Fitting a helical minibinder to a PadR family regulator

The starting design is a 92-residue minibinder that lays two helices against its target, a PadR family transcriptional regulator from Pseudoflavonifractor. All structures and outcomes here are computed predictions, not laboratory measurements.

Target sequence: MSEELVKSTGKKKTSTSPEGLEENLKKGITELLVLFLLREKEMYINEMTETLAERSGGRLNVSFPYAIIYRLLDAHFIELGDKRMAPDGRRRQYYRTTEKGNVYLNDLLVVLDRFMGGVYQILDWKAGETHAQSLPSKMAVSEEGEEISGLLPVRT

Starting binder: MDEDEDDDDDDIAEMFLEMLEEAMEYFFEAFEELLEEFERRRRAGGGDEEDEEILELLEDLMEFVFDLMLKIRIKLRKMLKRLKKRKRRKRQ

Here is the predicted structure of the unmutated complex.
Amino acid sequence: MSEELVKSTGKKKTSTSPEGLEENLKKGITELLVLFLLREKEMYINEMTETLAERSGGRLNVSFPYAIIYRLLDAHFIELGDKRMAPDGRRRQYYRTTEKGNVYLNDLLVVLDRFMGGVYQILDWKAGETHAQSLPSKMAVSEEGEEISGLLPVRT
Amino acid sequence: MDEDEDDDDDDIAEMFLEMLEEAMEYFFEAFEELLEEFERRRRAGGGDEEDEEILELLEDLMEFVFDLMLKIRIKLRKMLKRLKKRKRRKRQ
């Protein structure tokens, strides 16, 4: 029905879960990728998200990066281009990078390269290794115990 | 595109700008989560034509709101910039 409890606390994307990690990674990397795309040419928002999905082979699906676009505009890393008719027949707002944004993108690429290099080294991810093949191929131990205590009158 | 130099009230304008920026970020992040969940259900459930129309309408509404709030934000930032200058030489 509704998960009003989870919703009301808001921010669970950062919790320890595969979905939370994915969201954090998407937020961190989408900004860089958007700048990269806009350096290639002006785009409207839906064009950016479709391009990300296409070029990632469907692995990076970012539905609505409005918060990211807003932050990039606020920091003057991108700016409004013309509002014009897009190929899909709809009038769309186009965006483009600024010179400041291009410099920022270069800085981000350096950070990403260094960061991922460290991550790959720790994970021992190198050529010829299986990457992200299967989550928990084996994990038998610390299960949730044995809550046989269906007798247990658990309070909420 | 360019802005006019209007009168002052830098503290109030600065407060409104901060509130607008926080509200925009919160609103768009929350709404993006809802739309992602809706789209995920649509793809998994073999969404029908009605669901696709609803999603398209929501996307259009979102784009309209985003564009409007960007215009407001741009004007407020320009006004804040002018107010900060006037604040420094507020009274001769």
């Amino acid at each position: 029905m509704s998960e009003e409890l989870v919703k009301s606390t808001g921010k669970k994307k950062t919790s320890t879960s595969p979905e939370g990690l994915e969201e954090n990674l998407k937020k961190g990397i989408t900004e860089l990728l958007v700048l990269f795309l806009l350096r290639e040419k002006e785009m409207y928002i839906n064009e950016m998200t479709e391009t990300l999905a296409e070029r990632s082979g469907g692995r990076l699906n970012v539905s609505f990066p409005y918060a990211i676009i807003y932050r990039l505009l606020d920091a003057h890393f991108i700016e409004l281009g013309d509002k014009r008719m897009a190929p899909d027949g709809r009038r769309r707002q186009y965006y483009r990078t600024t010179e400041k944004g291009n410099v920022y993108l270069n800085d981000l690429l350096v950070v990403l390269d260094r960061f991922m290099g460290g991550v790959y080294q720790i994970l021992d991810w190198k050529a010829g290794e299986t990457h992200a093949q299967s989550l928990p191929s084996k994990m038998a131990v610390s299960e949730e115990g044995e809550e046989i205590s269906g007798l247990l009158p658990v309070r909420t | 595109m360019d802005e006019d130099e209007d009168d002052d009230d830098d503290d109030i304008a600065e407060m409104f700008l901060e509130m607008l920026e926080e509200a925009m970020e919160y609103f768009f992040e929350a709404f993006e989560e809802l739309l992602e969940e809706f789209e995920r259900r649509r793809r998994a459930g073999g969404g029908d034509e009605e669901d696709e129309e609803i999603l398209e309408l929501l996307e259009d509404l979102m784009e309209f709101v985003f564009d409007l709030m960007l215009k407001i934000r741009i004007k407020l930032r320009k006004m804040l910039k002018r107010l900060k200058k006037r604040k420094r030489r507020k009274r001769q």

The binder's Met24, Phe28, Leu35, Met62, Phe66 and Leu70 cover a patch built around target Phe64, Tyr66 and Tyr70, while its acidic residues pair with target Arg71, Lys83, Arg90 and Arg92. Every mutation is in the binder, and each candidate is made from and compared with the incumbent, the best design so far.

What does Glu59→Gln + Lys84→Gln do, given that in the second helix Glu59 rests on target Phe64 and Lys84 has no steady partner? The pair is predicted to be harmless, and the incumbent stays. Gln59 keeps the contact, and Gln84 remains unengaged.

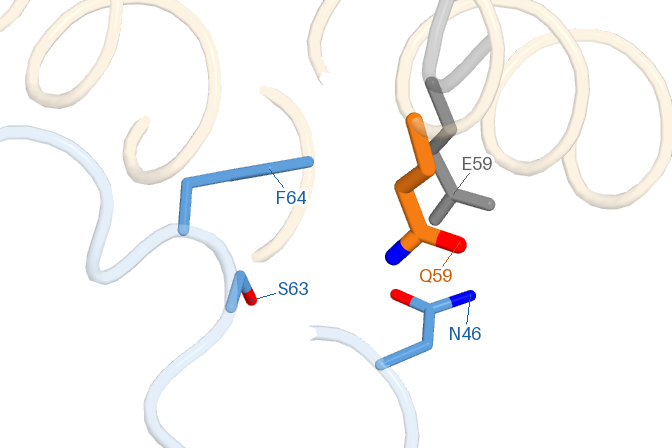
Glu59→Gln, with the old side chain gray, the new one orange, and target Asn46, Ser63 and Phe64 blue. Here and below, any dashes link polar atoms that lie close in one sampled model; the discussion ignores those that don't recur across predictions.

Glu33, in the first helix, only grazes target Lys13, so does Glu33→Lys matter? The candidate ranks level with the incumbent. Lys33 forms a salt bridge with target Glu23 but also approaches target Lys27, so attraction and repulsion may cancel.

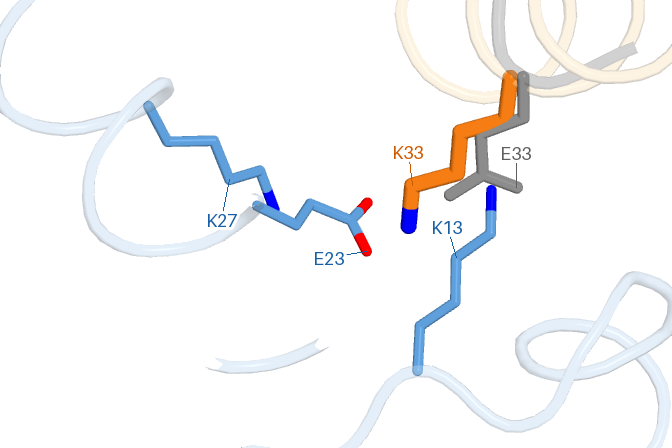
Glu33→Lys with target Lys13, Glu23 and Lys27.

How does Met62→Phe fare, putting a ring where methionine lies against target Tyr66? It scores about the same. Phe62 meets the same tyrosine, suggesting that either hydrophobic side chain serves in this setting.

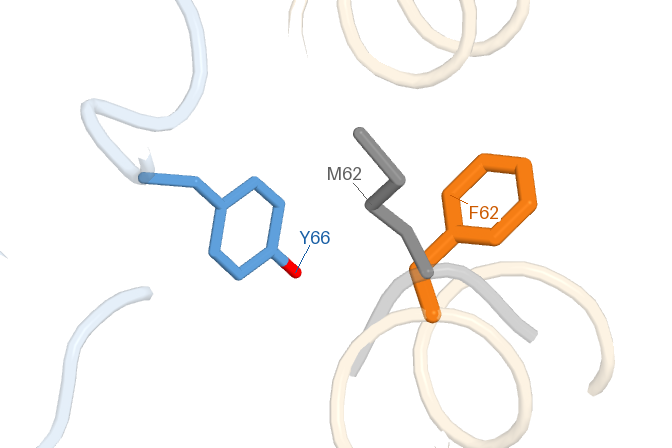
Met62→Phe with target Tyr66.

What about Glu33→Gln + Arg77→Lys, where Glu33 brushes target Lys13 and Arg77 forms a salt bridge with target Asp74? The ranking hardly moves. Gln33 and Lys77 only skim target Lys27 and His76, respectively, so the lost bridge appears dispensable.

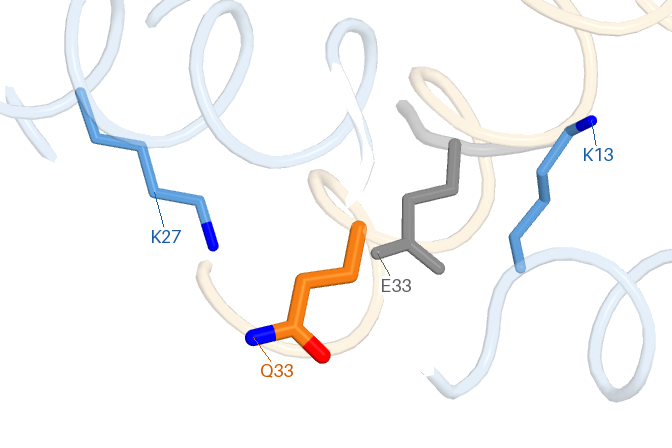
Glu33→Gln with target Lys13 and Lys27.

Glu56 has no lasting contact, while Glu63 pairs with target Arg92: what follows from Glu56→Met + Glu63→Lys? The combination is predicted to be harmless but brings no gain. Lys63 merely grazes target Tyr66, and binder Asp60 and Asp67 lose their salt bridges too. Binder Phe28 gains contact with target Tyr70, though the contacts do not clearly explain this tolerance.

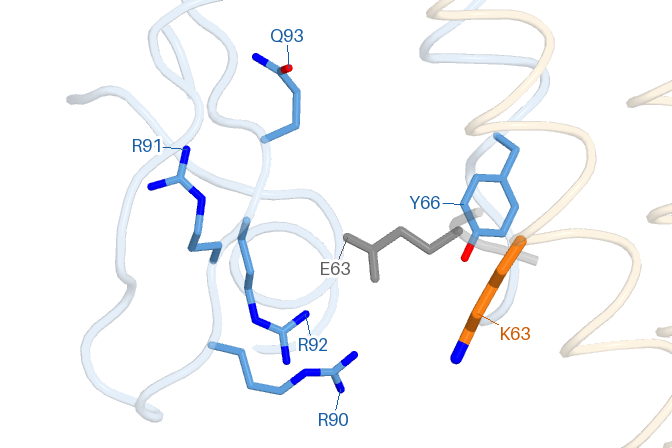
Glu63→Lys with target Tyr66, Arg90 and Arg92.

What happens with Phe28→Leu + Glu39→Arg + Asp60→Gln + Arg73→Tyr? Beforehand, Phe28 covers target Tyr66 and Ala67, Glu39 brushes target Ser63, Asp60 pairs with target Arg90, and Arg73 bonds to target Tyr70 and Asp74. The candidate ranks alongside the starting design, which remains the incumbent. The binder shifts: Leu28 and Tyr73 lie on target Tyr70, Arg39 hydrogen-bonds to the backbone of target Ser63, and Gln60 has no partner. Gains and losses seem to balance.

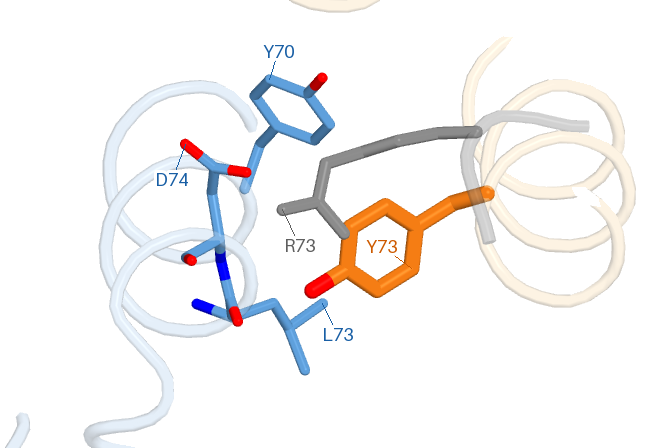
Arg73→Tyr with target Tyr70, Leu73 and Asp74.

How does Glu32→Asp + Arg73→Gln compare? Glu32 touches target Phe64 and Pro65 and hydrogen-bonds to the backbone of target Tyr66 and Ala67, while Arg73 holds target Tyr70 and Asp74. This candidate ranks better and becomes the incumbent. Asp32 keeps the backbone bonds and lies against target Phe64 and Tyr66, while Gln73 nearly lets go. Binder Glu21 gains a backbone hydrogen bond with target Tyr70, and binder Glu36 pairs with target Lys26. The shorter acid may seat the first helix more snugly, but neither mutation is tested alone.

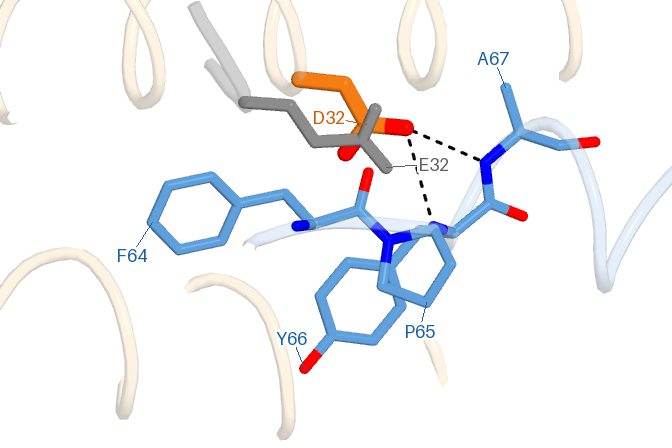
Glu32→Asp with target Phe64, Pro65, Tyr66 and Ala67.

What comes of Phe28→Leu + Glu33→Leu + Glu36→Asp + Lys71→Ala? Here Phe28 covers target Tyr66, Ala67 and Tyr70, Glu33 and Glu36 pair with target Lys27 and Lys26, and Lys71 sits near target Lys83. The outcome is essentially a tie, and the incumbent stays. Leu28 keeps the same partners, Leu33 meets target Glu23, and the lysine bridges disappear. Removing the repulsion at binder position 71 may offset that loss.

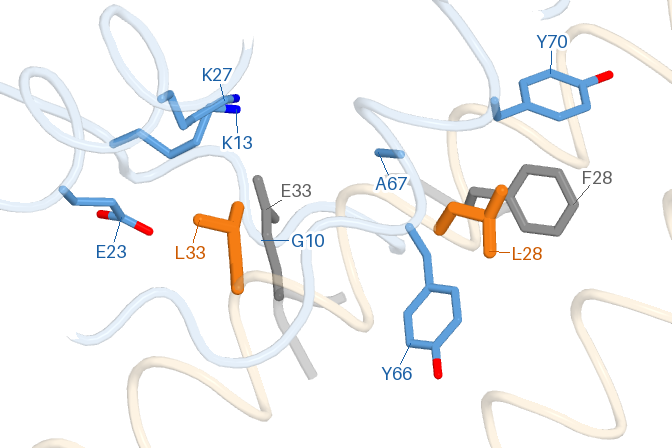
Phe28→Leu + Glu33→Leu with target Glu23, Lys27, Tyr66, Ala67 and Tyr70.

With Glu59 still resting on target Phe64, what does Glu59→Gln do alone? It scores far above the incumbent and is carried forward. Gln59 stays on the ring, while binder Glu36 leaves target Lys26 to touch target Phe64 and hydrogen-bond to the backbone there and at target Ser63. A neutral amide is plausibly easier to bury than a charge. Yet this mutation made no difference alongside Lys84→Gln in the starting design, so its benefit seems to depend on the surrounding sequence.

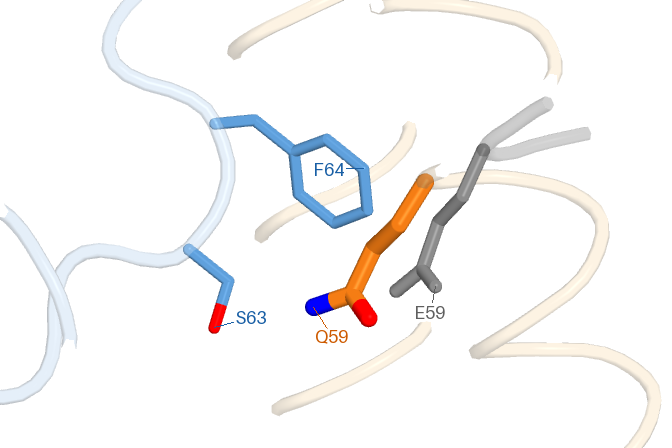
Glu59→Gln with target Ser63 and Phe64.

Glu63 now pairs with target Arg90 and Arg92, so what is the effect of Glu63→Gly? It is predicted to be harmful. Gly63 loses the bridges and scarcely reaches target Tyr66. Since lysine was tolerated here earlier, the bridges may matter more in this incumbent, or glycine may loosen the helix.

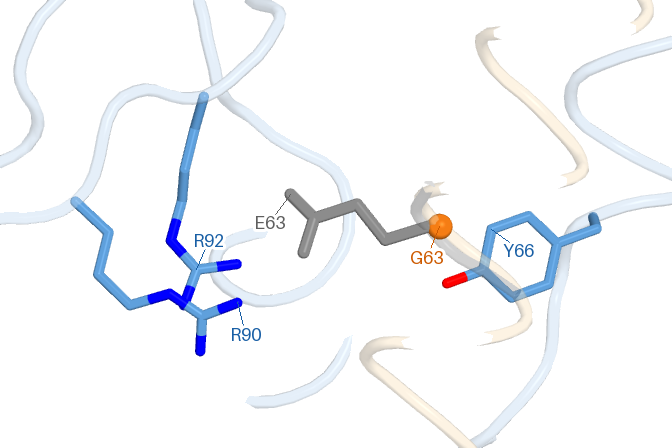
Glu63→Gly with target Tyr66, Arg90 and Arg92.

Where does Glu25→Gln + Phe28→His + Glu36→Lys + Gln59→Arg land? Glu25 pairs with target Arg71, Phe28 spans target Tyr66, Ala67 and Tyr70, and Glu36 and Gln59 meet target Phe64. The candidate ranks far worse. The binder repositions, leaving Gln25 unpartnered, His28 on target Phe64, Lys36 paired with target Glu23 and Arg59 bonded to target Asn46. Binder Glu29 also loses target Arg71. Disrupting hydrophobic packing and charge pairing together probably accounts for the drop.

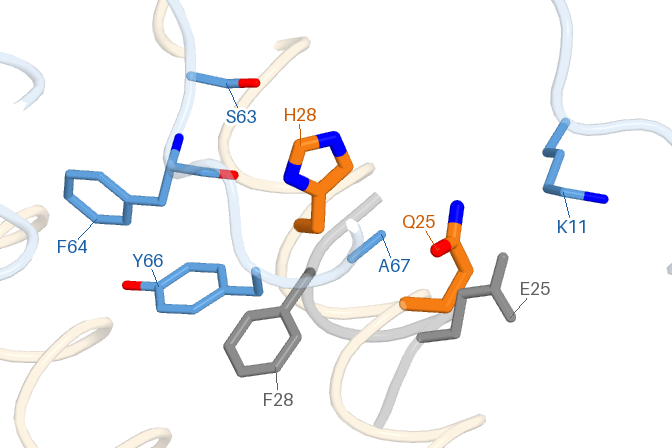
Phe28→His + Glu25→Gln, with the old binder laid onto the new pose, beside target Ser63, Phe64, Tyr66 and Ala67.

Do the charge-preserving swaps Glu37→Asp + Arg40→Lys + Asp67→Glu + Lys71→Arg change anything? Glu37 pairs with target Lys13, Arg40 sits near that lysine, Asp67 skims target Lys83, Gln93 and Tyr95, and Lys71 has no steady partner. The set is predicted to be helpful and gives the new incumbent. Glu67 bridges to target Lys83 and leans on target Gln93, to which binder Arg71 hydrogen-bonds. Asp37 disengages, and Lys40 lies near target Lys26. Longer reach from the second helix may be responsible, though the four mutations share the credit.

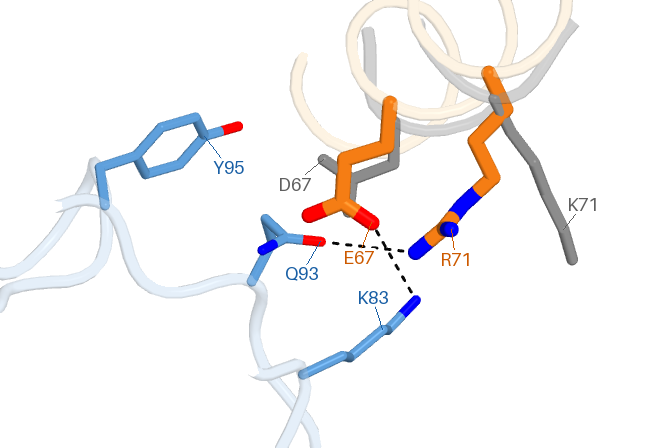
Asp67→Glu + Lys71→Arg with target Lys83, Gln93 and Tyr95.

How does Met62→Phe fare now that Met62 touches both target Phe64 and Tyr66? It scores below the incumbent. Phe62 keeps only the tyrosine, and binder Leu58 also loses target Phe64. Flexible methionine seems to suit this arrangement, whereas in the starting design it had no such contact to lose.

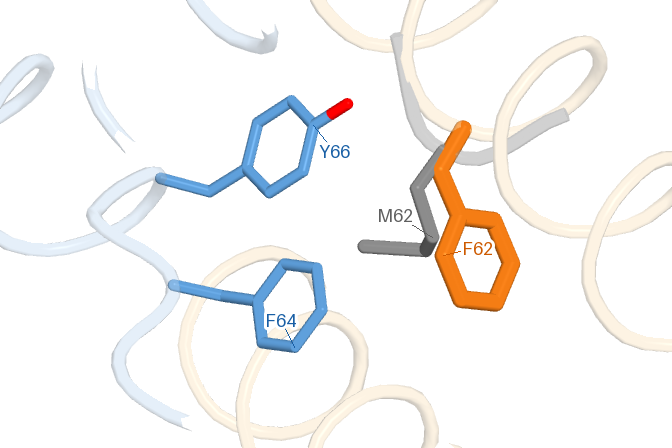
Met62→Phe with target Phe64 and Tyr66.

What of Gln59→Leu + Leu70→Arg, when Gln59 lies on target Phe64 and Leu70 on target Tyr70 and Leu73? The pair is predicted to be very harmful. The new side chains keep those partners, but binder Leu58 loses target Phe64 and binder Glu63 loses target Arg92. Putting a charge on a hydrophobic patch may be costly, as may losing the amide; this candidate cannot separate them.

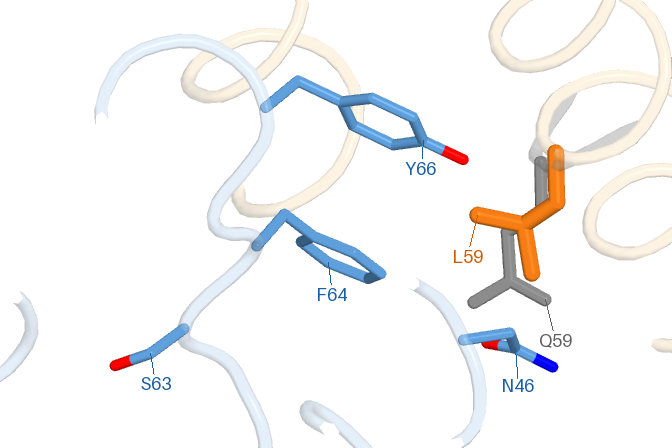
Gln59→Leu with target Asn46, Ser63, Phe64 and Tyr66.

Leu58 and Gln59 both touch target Phe64, so how do the aromatic replacements Leu58→Phe + Gln59→Tyr perform? They rank far worse. Tyr59 stays on the ring, but Phe58 makes no lasting contact, and binder Glu39 loses its hydrogen bond to target Ser63. The space around this target loop may not suit so much bulk.

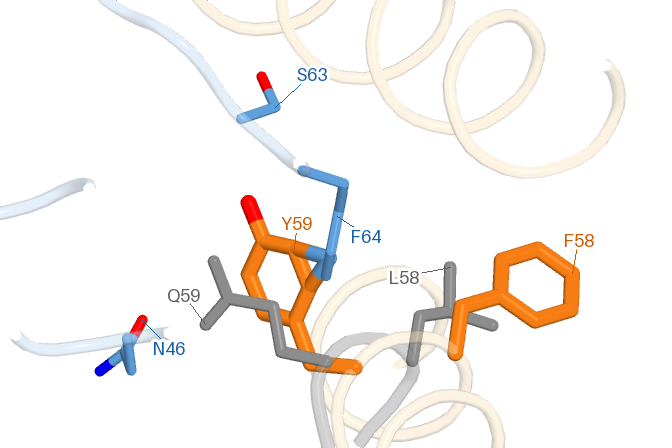
Leu58→Phe + Gln59→Tyr with target Asn46, Ser63 and Phe64.

What results from Asp32→Ile + Asp37→Glu + Glu56→Asp + Glu67→Asp? Asp32 bonds to the backbone of target Tyr66 and Ala67, Asp37 is free, Glu56 grazes target Arg90, and Glu67 meets target Lys83 and Gln93. The candidate falls far below the incumbent. Isoleucine's side chain cannot hydrogen-bond, and Ile32 hardly reaches the target. Asp67 keeps only its salt bridge, and binder Glu21 and Glu25 lose contacts. The missing backbone anchor is the likeliest cause, although it is not isolated.

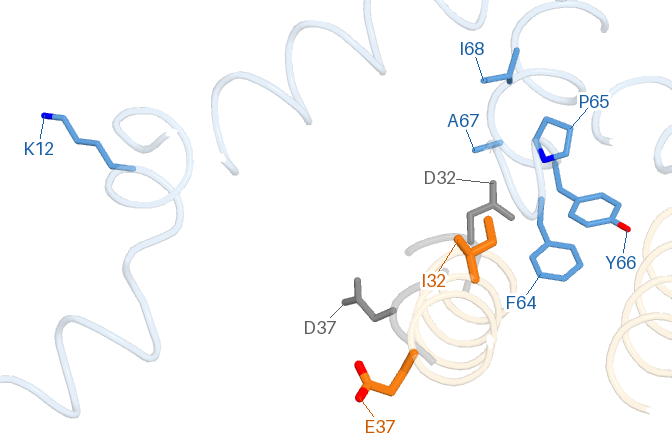
Asp32→Ile + Asp37→Glu with target Lys12, Phe64, Tyr66 and Ala67.

How about Glu67→Asp + Lys84→Arg, with Glu67 engaging target Lys83 and Gln93 and Lys84 unpartnered? This pair ranks worse. Asp67 retains the salt bridge but no longer lies against target Gln93, and Arg84 stays free. That points tentatively to side-chain length at binder position 67.

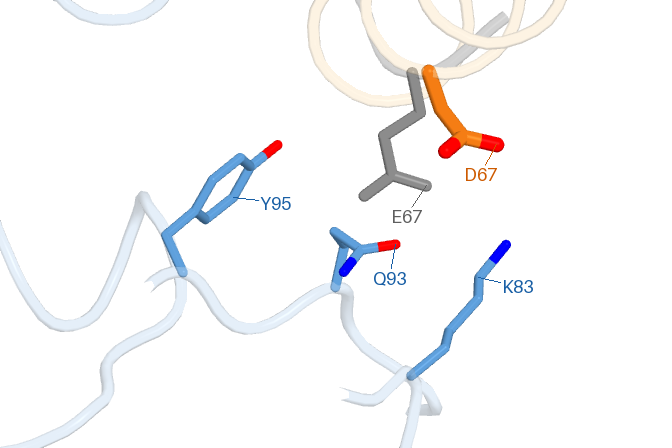
Glu67→Asp with target Lys83, Gln93 and Tyr95.

What does Leu35→Gln + Glu63→Arg do, where Leu35 covers target Phe64 and Glu63 bonds to target Tyr66 and Arg92? It is predicted to be strongly harmful. Gln35 touches target Ser63 and Phe64, while Arg63 hydrogen-bonds to target Asn46 but sits near target Arg90 and Arg92. Binder Leu58 and Gln59 both come off target Phe64. Repulsion may contribute, but given the earlier tolerance of Lys63, the disturbed packing could matter as much.

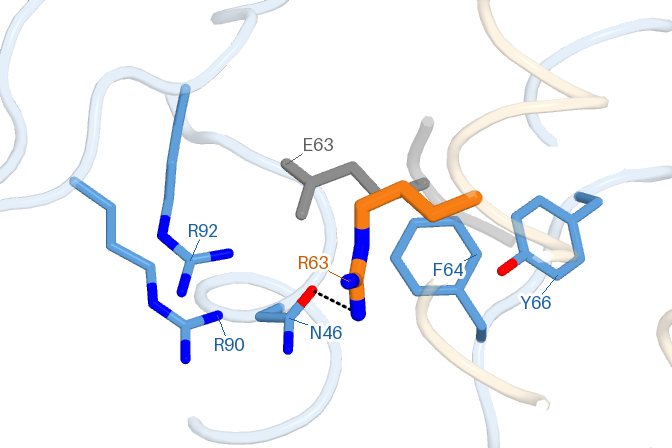
Glu63→Arg with target Asn46, Phe64, Tyr66, Arg90 and Arg92.

The best design overall carries Glu32→Asp + Glu37→Asp + Arg40→Lys + Glu59→Gln + Asp67→Glu + Lys71→Arg + Arg73→Gln. It ranks far better than the start, and its interface is predicted with confidence.

Final binder: MDEDEDDDDDDIAEMFLEMLEEAMEYFFEAFDELLEDFEKRRRAGGGDEEDEEILELLQDLMEFVFELMLRIQIKLRKMLKRLKKRKRRKRQ

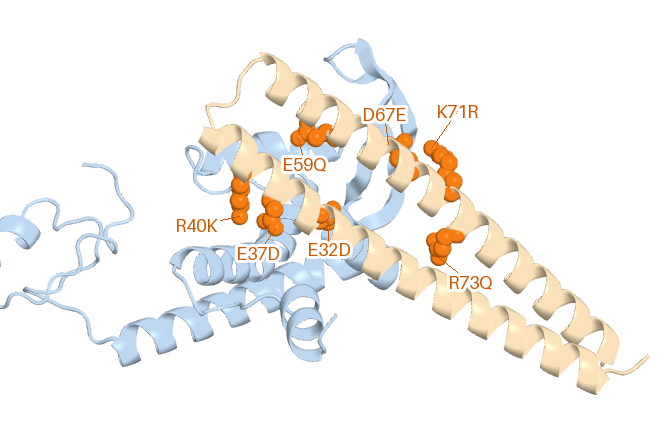
The whole final complex, with the target pale blue, the binder pale orange and side chains that differ from the start as orange spheres.

For this target, the predictions favor hydrophobic cover over its Phe64, Tyr66 and Tyr70. Binder Met24, Phe28, Phe66 and Leu70 serve the tyrosines, with leucine also tolerated at 28. Binder Leu35, Leu58, a neutral Gln59 and a flexible Met62 surround the phenylalanine.

Around that core, they favor a short acid at binder position 32 to bond with the backbone of target Tyr66 and Ala67, acids at 25 and 29 facing target Arg71, and acids at 60 and 63 facing target Arg90 and Arg92. At binder position 67, they prefer glutamate, long enough to reach both target Lys83 and Gln93. Salt bridges to target Asp74 appear optional.

Once this arrangement is in place, the predictions disfavor phenylalanine at binder position 62 and glycine at 63. Less certainly, because the mutations came in groups, they disfavor rings at 58 and 59, leucine or arginine at 59, a hydrophobic residue at 32, arginine at 63, and polar or charged replacements at 28, 35 and 70.